The target is a DUF4476 domain-containing protein from Dictyostelia, the cellular slime moulds; the sequence used may be a single domain of it. The site is a mostly helical surface with adjoining loops, where acidic and polar side chains border a hydrophobic patch.

Target sequence: MADLITDKDIKNFEEQLKGVILDRDRLRLVKTIANSFSFTSENVKKLVQIQHYGEPKIQTAILMYPNVTDKQNYQIVIDQFYEEEKKMIKNQLNINL

Starting nanobody (VHH): EVQLVESGGGLVQPGGSLTLSCAASGFTFRLRLMAWYRQAPGKKRELVAYILIPDYTHYMDSVKGRFTISRDNAKNSVYLQMNSLRAEDTAVYYCAKVSSFAILYNVDEIDYWGQGTLVTVSS

In silico complex, binder last:
């Protein structure tokens, strides 16, 4: 049972990503924490928001979904995206929201 | 108030081992990038190792396989286990709170240092 990430943890993580320019490096760090904590849908929404561009945002939403404690609330994450992006995420995750 | 207090330095023979500790306070420690640096006499302060979480660490090439960085979030502490010590490892070792990955190799931008602990490796 992984500990739930807190708002303070996410704030620390966001601060540390400042100056990390490359999307691959930022995503590698997201992948690193994905297995170390449990996440709410609100936590994932914040993690999506700290990515710079659409593709890293999409990858974050896909990567994090298995670790979300309140999957019934995941629409708040999906709502961050344009319609074609929403379709891609829903198809990849095999969900109907 | 951020405070970093290093301990565990001392005199040790080549091939010996030593464990450094850094007690941290005044900030949210969990998921904070922490690092050990060292400064040998007459040289610039240099990165030795850093840690974000137990599974995310990095080491300078000359210490890989000999040094292990770790952390205990319950004790707000960072450790450096140093094995197979060599004369060239002689330095003052500093714990640092690192605000971002971008400044790891730019020591002038690091705002929070401990006072340092001296490690001497001598026959």
């Amino acid at each position: 049972m992984a500990d739930l990430i807190t708002d303070k943890d996410i704030k620390n993580f966001e601060e540390q990503l400042k100056g990390v320019i490359l999307d691959r490096d930022r995503l590698r760090l997201v992948k690193t924490i994905a297995n170390s904590f449990s996440f709410t849908s609100e936590n994932v929404k914040k993690l999506v928001q700290i990515q710079h561009y659409g593709e890293p945002k999409i990858q974050t939403a896909i990567l994090m979904y298995p670790n979300v404690t309140d999957k019934q609330n995941y629409q708040i994450v999906i709502d961050q995206f344009y319609e074609e992006e929403k379709k891609m995420i829903k198809n990849q995750l095999n969900i109907n929201l | 108030e951020v405070q970093l207090v290093e301990s565990g330095g001392g005199l040790v023979q080549p091939g010996g081992s030593l464990t450094l500790s850094c007690a941290a306070s005044g900030f949210t420690f969990r998921l904070r990038l922490m690092a050990w640096y060292r400064q040998a006499p007459g040289k610039k302060r240099e990165l030795v190792a850093y840690i974000l979480i137990p599974d995310y660490t990095h080491y300078m090439d000359s210490v890989k396989g000999r040094f292990t960085i770790s952390r205990d979030n319950a004790k707000n502490s960072v450790y450096l286990q140093m094995n197979s010590l060599r004369a060239e490892d002689t330095a003052v070792y500093y714990c640092a709170k690192v605000s971002s990955f971008a400044i790891l190799y730019n020591v002038d931008e690091i705002d929070y240092w401990g006072q340092g602990t001296l490690v001497t490796v001598s026959s």

All complex structures here are predicted, and effects on binding are judged from those models rather than measured. Numbering is sequential along each chain and follows no antibody scheme.

At the start, the binder's CDR1 lies near target Asp9, Asn12 and Phe37, CDR2 near Leu29 and Thr32, and CDR3 near Gln16, Gly19 and Val20. Each mutant is made from, and compared with, the best design so far, called the baseline.

## Mutant 1: p.Arg32Gln + p.Ser100Asn

In CDR1, Arg32 hydrogen-bonds to target Asn12 and forms a salt bridge with Glu15; in CDR3, Ser100 rests against target Gln16. The pair ranks better and becomes the baseline.

Gln32 only grazes target Gln16, but Asn100 hydrogen-bonds to target Glu15 and contacts Gln16 and Lys18. CDR3 may compensate for the bonds CDR1 gives up, though neither change can be credited alone.

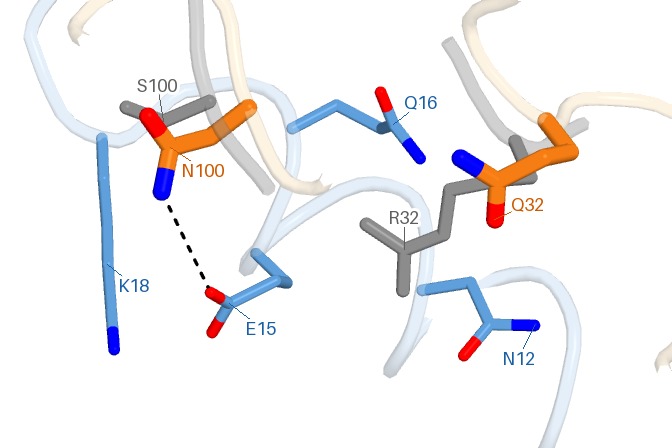
The p.Arg32Gln + p.Ser100Asn changes, old side chains gray and new ones orange, with target Asn12, Glu15, Gln16 and Lys18 in blue. Dashes in these pictures mark polar contacts in a single prediction; a bond that most other predictions lack is treated as absent in the text.

## Mutant 2: p.Ser99Arg

Ser99 in CDR3 makes only faint contact with target Glu15 and Gln16. Arginine ranks better and is carried forward.

It lies along target Glu15, forms a salt bridge with it and has a backbone hydrogen bond to Gln16. A longer side chain able to reach the carboxylate probably outweighs the backbone bonds lost at binder Leu33 and Phe101.

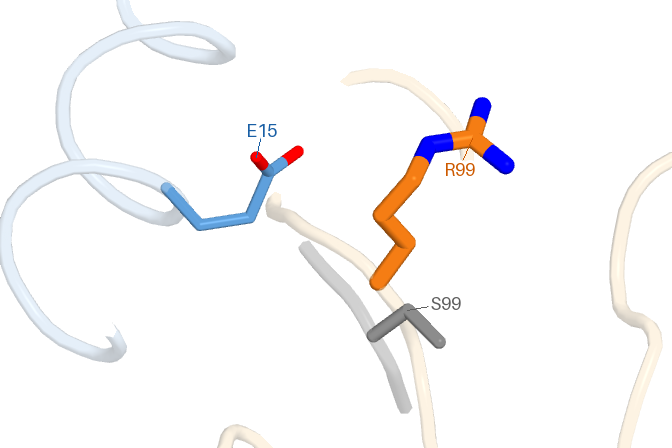
The p.Ser99Arg change beside target Glu15.

## Mutant 3: p.Leu31Phe

Leu31 in CDR1 nestles among target Ile5, Asp9, Ile33 and Phe37. With phenylalanine, the design ranks far worse.

The ring keeps those neighbours and adds target Phe13, while binder Arg30 loses its salt bridge to target Asp3. The extra bulk may shift the loop, so more contact need not mean a better fit.

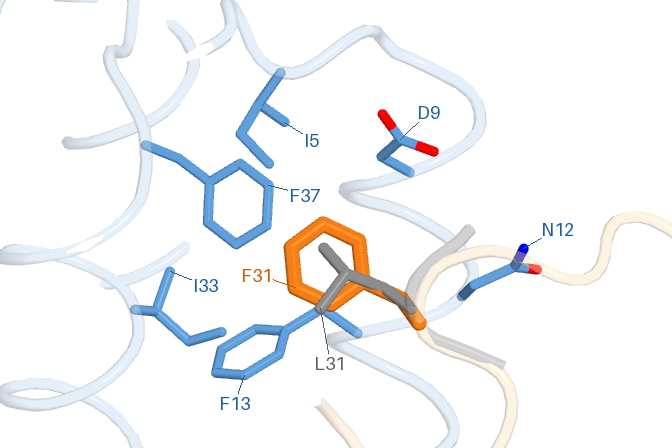
The p.Leu31Phe change among target Ile5, Asp9, Phe13, Ile33 and Phe37.

## Mutant 4: p.Ile53Thr + p.Arg99Glu

Ile53 in CDR2 contacts target Thr32 and Ile33, and binder Arg99 pairs with target Glu15. This combination ranks far worse.

Thr53 retains only target Thr32, and Glu99 puts a negative charge near target Glu15. Repulsion and reduced hydrophobic contact are both plausible causes, and their shares cannot be separated.

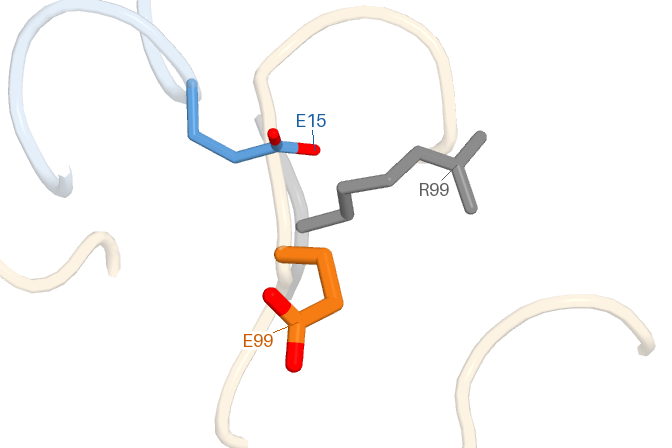
The p.Arg99Glu change beside target Glu15.

## Mutant 5: p.Asn100Thr

Binder Asn100 hydrogen-bonds to target Glu15 and also lies against Gln16 and Gly19. Threonine ranks worse.

It still touches target Glu15, but the hydrogen bond and the other contacts disappear. Its short, branched side chain probably cannot match the amide's reach.

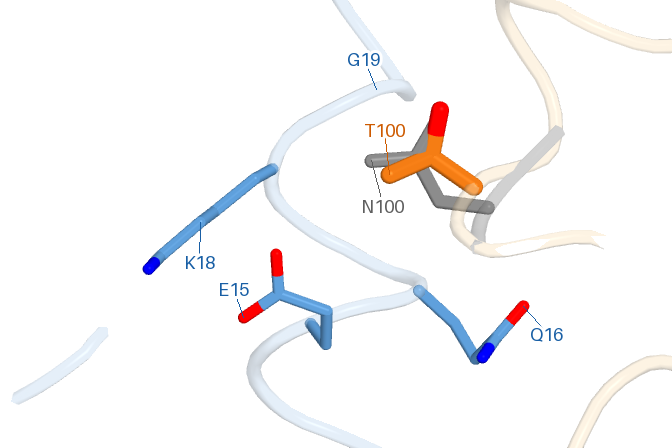
The p.Asn100Thr change with target Glu15, Gln16, Lys18 and Gly19.

## Mutant 6: p.Thr28Ser + p.Gln32Ala

Thr28 in CDR1 contacts target Lys8 and Asn12, with a backbone hydrogen bond to the latter; binder Gln32 skims target Asn12 and Gln16. Together the changes rank worse.

Ser28 keeps the bond and the Lys8 contact but no longer fits against Asn12, and Ala32 stays peripheral. Binder Arg30 and Leu31 also lose some contacts, suggesting that one or both smaller residues alter how CDR1 sits.

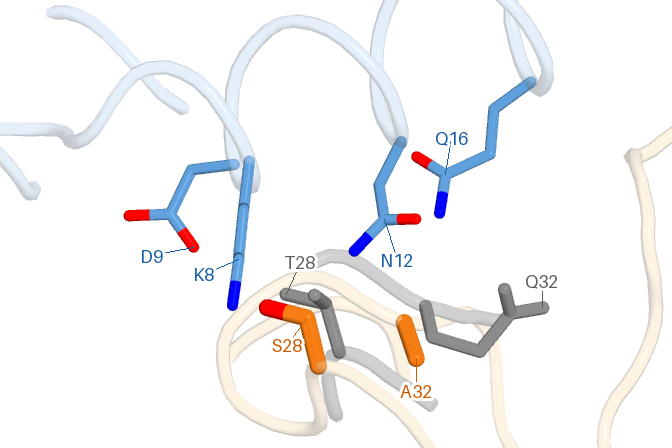
The p.Thr28Ser + p.Gln32Ala changes with target Lys8, Asp9, Asn12 and Gln16.

## Mutant 7: p.Ile53Tyr

Binder Ile53 sits against target Thr32 and Ile33. The tyrosine version ranks far worse.

Tyr53 touches the same residues, but binder Thr28 and Arg30 lose their backbone bonds to target Asn12 while binder Leu31 gains one. Making room for the ring may displace the neighbouring CDR1.

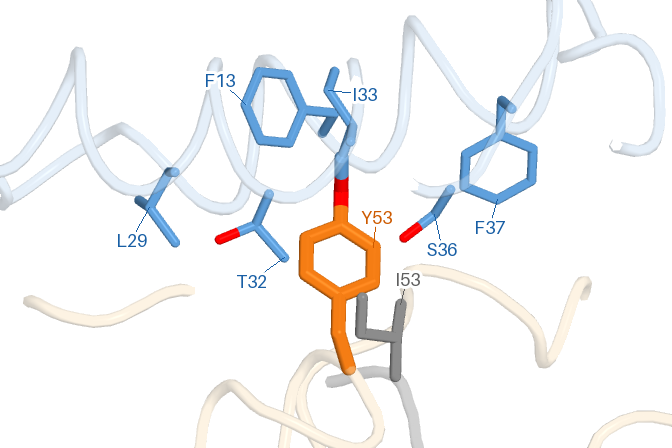
The p.Ile53Tyr change with target Phe13, Leu29, Thr32, Ile33, Ser36 and Phe37.

## Mutant 8: p.Arg99His

Binder Arg99 has a salt bridge to target Glu15 and a backbone bond to Gln16. Histidine ranks about level, and the baseline keeps arginine.

His99 lies against target Glu15, hydrogen-bonds to it and preserves the backbone bond. A polar contact with the carboxylate appears sufficient, even without a salt bridge.

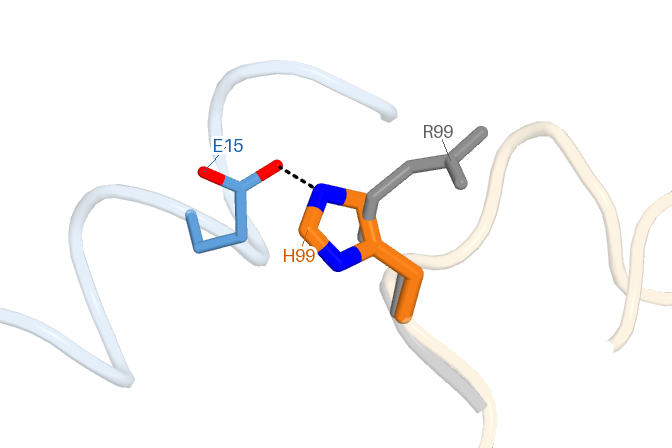
The p.Arg99His change beside target Glu15.

## Mutant 9: p.Arg30Asp

Arg30 in CDR1 forms salt bridges with target Asp3 and Asp9, hydrogen-bonds to the Leu4 backbone, contacts Phe37 and has a backbone bond to Asn12. The charge reversal ranks far worse.

The binder cannot be placed reliably, so its new contacts are unknown. Aspartate would be expected to forfeit the salt bridges and repel this acidic patch.

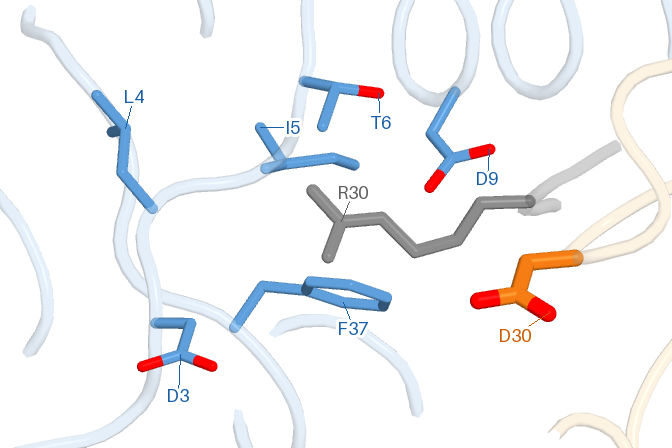
The p.Arg30Asp change with target Asp3, Leu4, Asp9 and Phe37.

## Mutant 10: p.Leu52Gln

Leu52 in CDR2 leans on target Gln16 and Leu29. Glutamine here ranks far worse.

It hydrogen-bonds to target Gln16 and still meets Leu29, but binder Thr28 and Arg30 lose contacts. The new bond may not repay the cost of putting an amide against a hydrophobic surface.

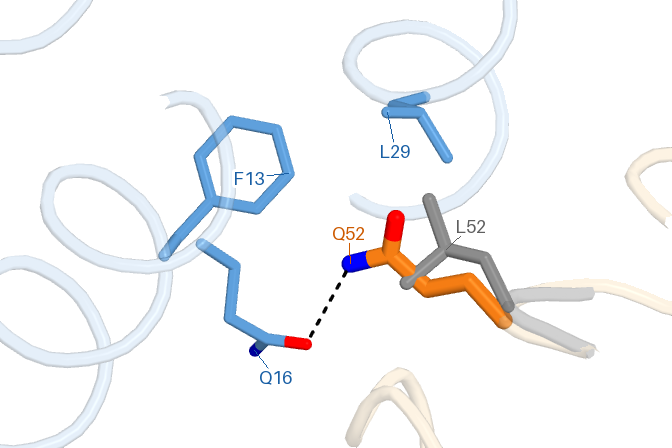
The p.Leu52Gln change with target Phe13, Gln16 and Leu29, the old binder superimposed on the new pose.

## Mutant 11: p.Leu31Tyr

Binder Leu31 occupies the patch formed by target Ile5, Asp9, Ile33 and Phe37. Tyrosine ranks far worse.

The modelled complex is too uncertain to read contacts from. A large ring with a polar hydroxyl probably suits this mostly nonpolar space poorly.

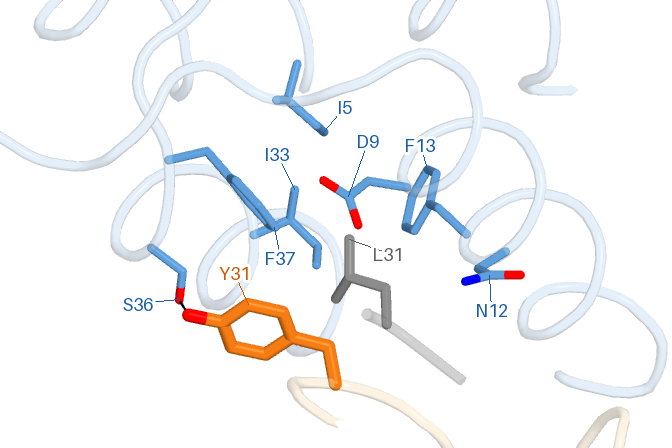
The p.Leu31Tyr change with target Ile5, Asp9, Phe13, Ile33, Ser36 and Phe37.

## Mutant 12: p.Leu31Met + p.Gln32Ala

Binder Leu31 contacts that same patch, while Gln32 brushes target Asn12 and Gln16. The double mutant ranks worse.

Met31 loses target Ile5 and gains Phe13 and a backbone bond to Gln16; Ala32 hardly reaches the target. Binder Thr28 and Arg30 lose contacts too. Flexible methionine may seat the loop less well than leucine, but the alanine could also contribute.

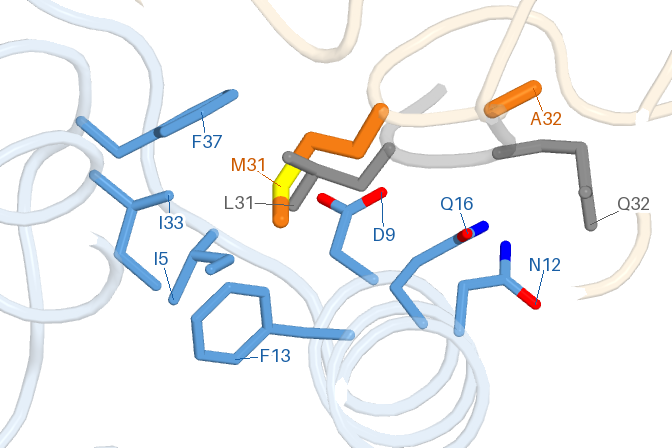
The p.Leu31Met + p.Gln32Ala changes with target Ile5, Asn12, Phe13, Gln16, Ile33 and Phe37.

## Mutant 13: p.Leu31Arg

The target neighbours of binder Leu31 include acidic Asp9 alongside Ile5, Ile33 and Phe37. The arginine mutant ranks far worse.

No dependable arrangement of the complex emerges. Burying a long, charged side chain likely costs more than any pairing with target Asp9 could return.

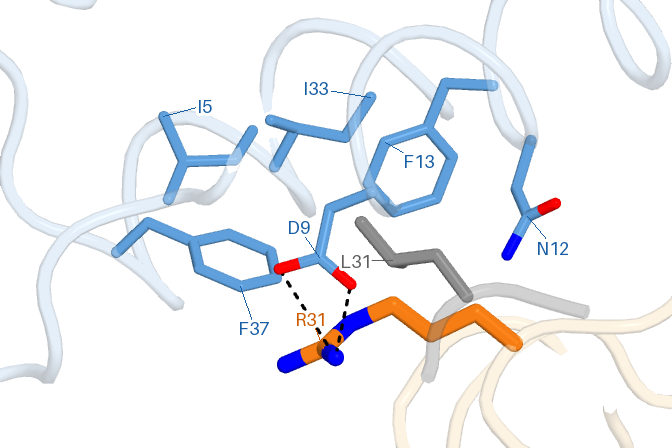
The p.Leu31Arg change among target Ile5, Asp9, Phe13, Ile33 and Phe37.

## Mutant 14: p.Thr28His

Binder Thr28 touches target Lys8 and Asn12 and has a backbone bond to Asn12. Histidine ranks better and joins the baseline.

His28 keeps the Lys8 contact and the backbone bond, and adds hydrogen bonds to the side chain and backbone of target Asp9. These probably secure CDR1 against the helix.

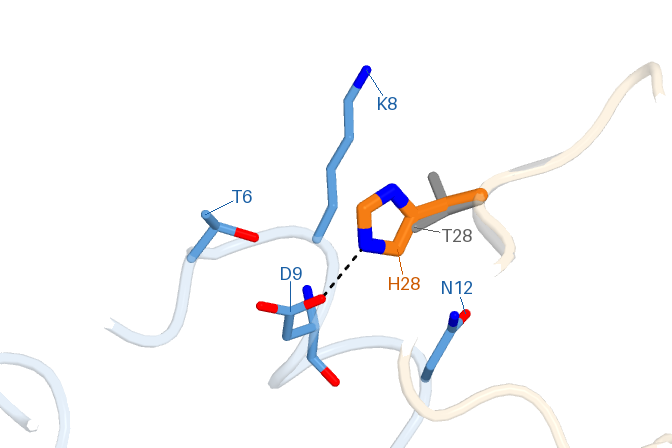
The p.Thr28His change with target Thr6, Lys8, Asp9 and Asn12.

## Mutant 15: p.His28Ser + p.Leu31Gly

Binder His28 engages target Lys8, Asp9 and Asn12, and Leu31 now contacts target Ile5, Asp9 and Phe37. Shrinking both ranks far worse.

Ser28 and Gly31 make only glancing contacts, although binder Leu52 and Ile53 now reach target Phe13. Losing the Asp9 hydrogen bonds and the hydrophobic side chain together probably loosens CDR1.

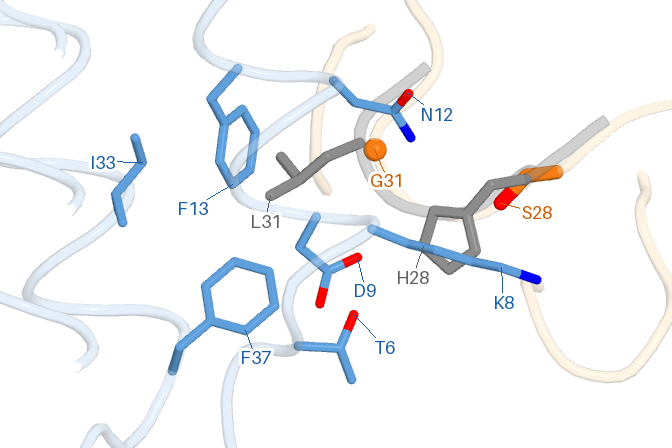
The p.His28Ser + p.Leu31Gly changes with target Lys8, Asp9, Asn12, Phe13, Ile33 and Phe37.

## Mutant 16: p.His28Ser

Binder His28 hydrogen-bonds to target Asp9, besides meeting Lys8 and Asn12. Serine alone ranks worse.

It keeps the Lys8 contact and the backbone bond to Asn12 but loses the bonds to Asp9, which supports their value. The steeper fall in mutant 15 suggests that removing binder Leu31 carries its own cost.

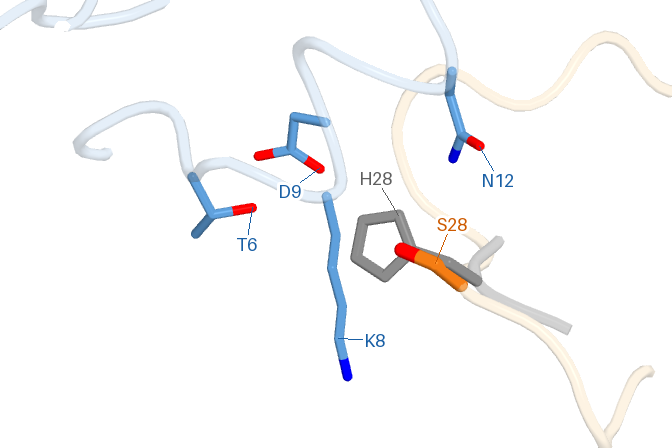
The p.His28Ser change with target Thr6, Lys8, Asp9 and Asn12.

## Mutant 17: p.Leu31Phe

With His28 in the baseline, binder Leu31 rests on target Ile5, Asp9 and Phe37. Phenylalanine again ranks far worse.

The ring adds target Phe13 and Ile33, while binder Arg30 loses contact with target Phe37. Arg30 is disturbed in both backgrounds, which hints at crowding, though the contacts do not fully explain so large a drop.

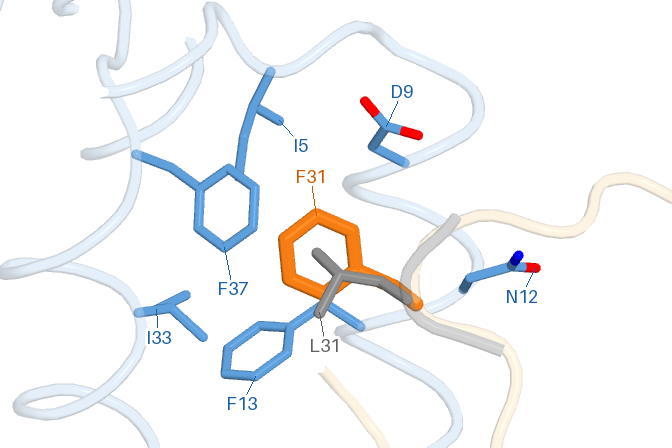
The p.Leu31Phe change with target Ile5, Asp9, Asn12, Phe13, Ile33 and Phe37.

## The best design and what the target favors

The best design carries p.Thr28His + p.Arg32Gln + p.Ser99Arg + p.Ser100Asn. It ranks far better than the start, and its interface is predicted with confidence.

Final sequence: EVQLVESGGGLVQPGGSLTLSCAASGFHFRLQLMAWYRQAPGKKRELVAYILIPDYTHYMDSVKGRFTISRDNAKNSVYLQMNSLRAEDTAVYYCAKVRNFAILYNVDEIDYWGQGTLVTVSS

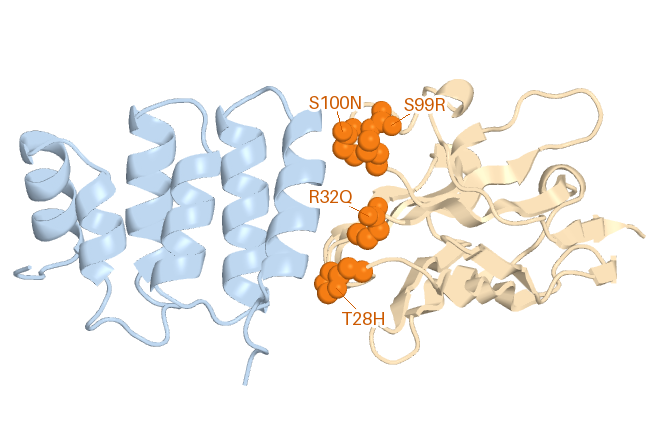
The whole final complex, target pale blue and binder pale orange, with side chains that differ from the start as orange spheres.

In CDR1, the predictions favor histidine at 28 for hydrogen bonds to target Asp9, arginine at 30 facing target Asp3 and Asp9, and leucine at 31 against target Ile5 and Phe37. Position 32 makes little contact as glutamine, yet both mutants containing alanine there rank worse, each with another change present.

In CDR2, they favor the medium-sized aliphatic Leu52 and Ile53. In CDR3, they favor hydrogen-bond donors that reach target Glu15: asparagine at 100, and arginine or histidine at 99. A salt bridge at 99 seems optional, and the final model keeps the contact without one. Binder Tyr56 and Phe101 contact target Leu29, and binder Ala102 meets target Gly19, but these positions remain untested.

The models argue against acidic residues facing the target's carboxylates, a polar amide at 52, a large ring at 53, and aromatic, charged or very small residues at 31. They also suggest judging any added contact by what happens to CDR1, since local gains that come with a disturbed loop often rank worse.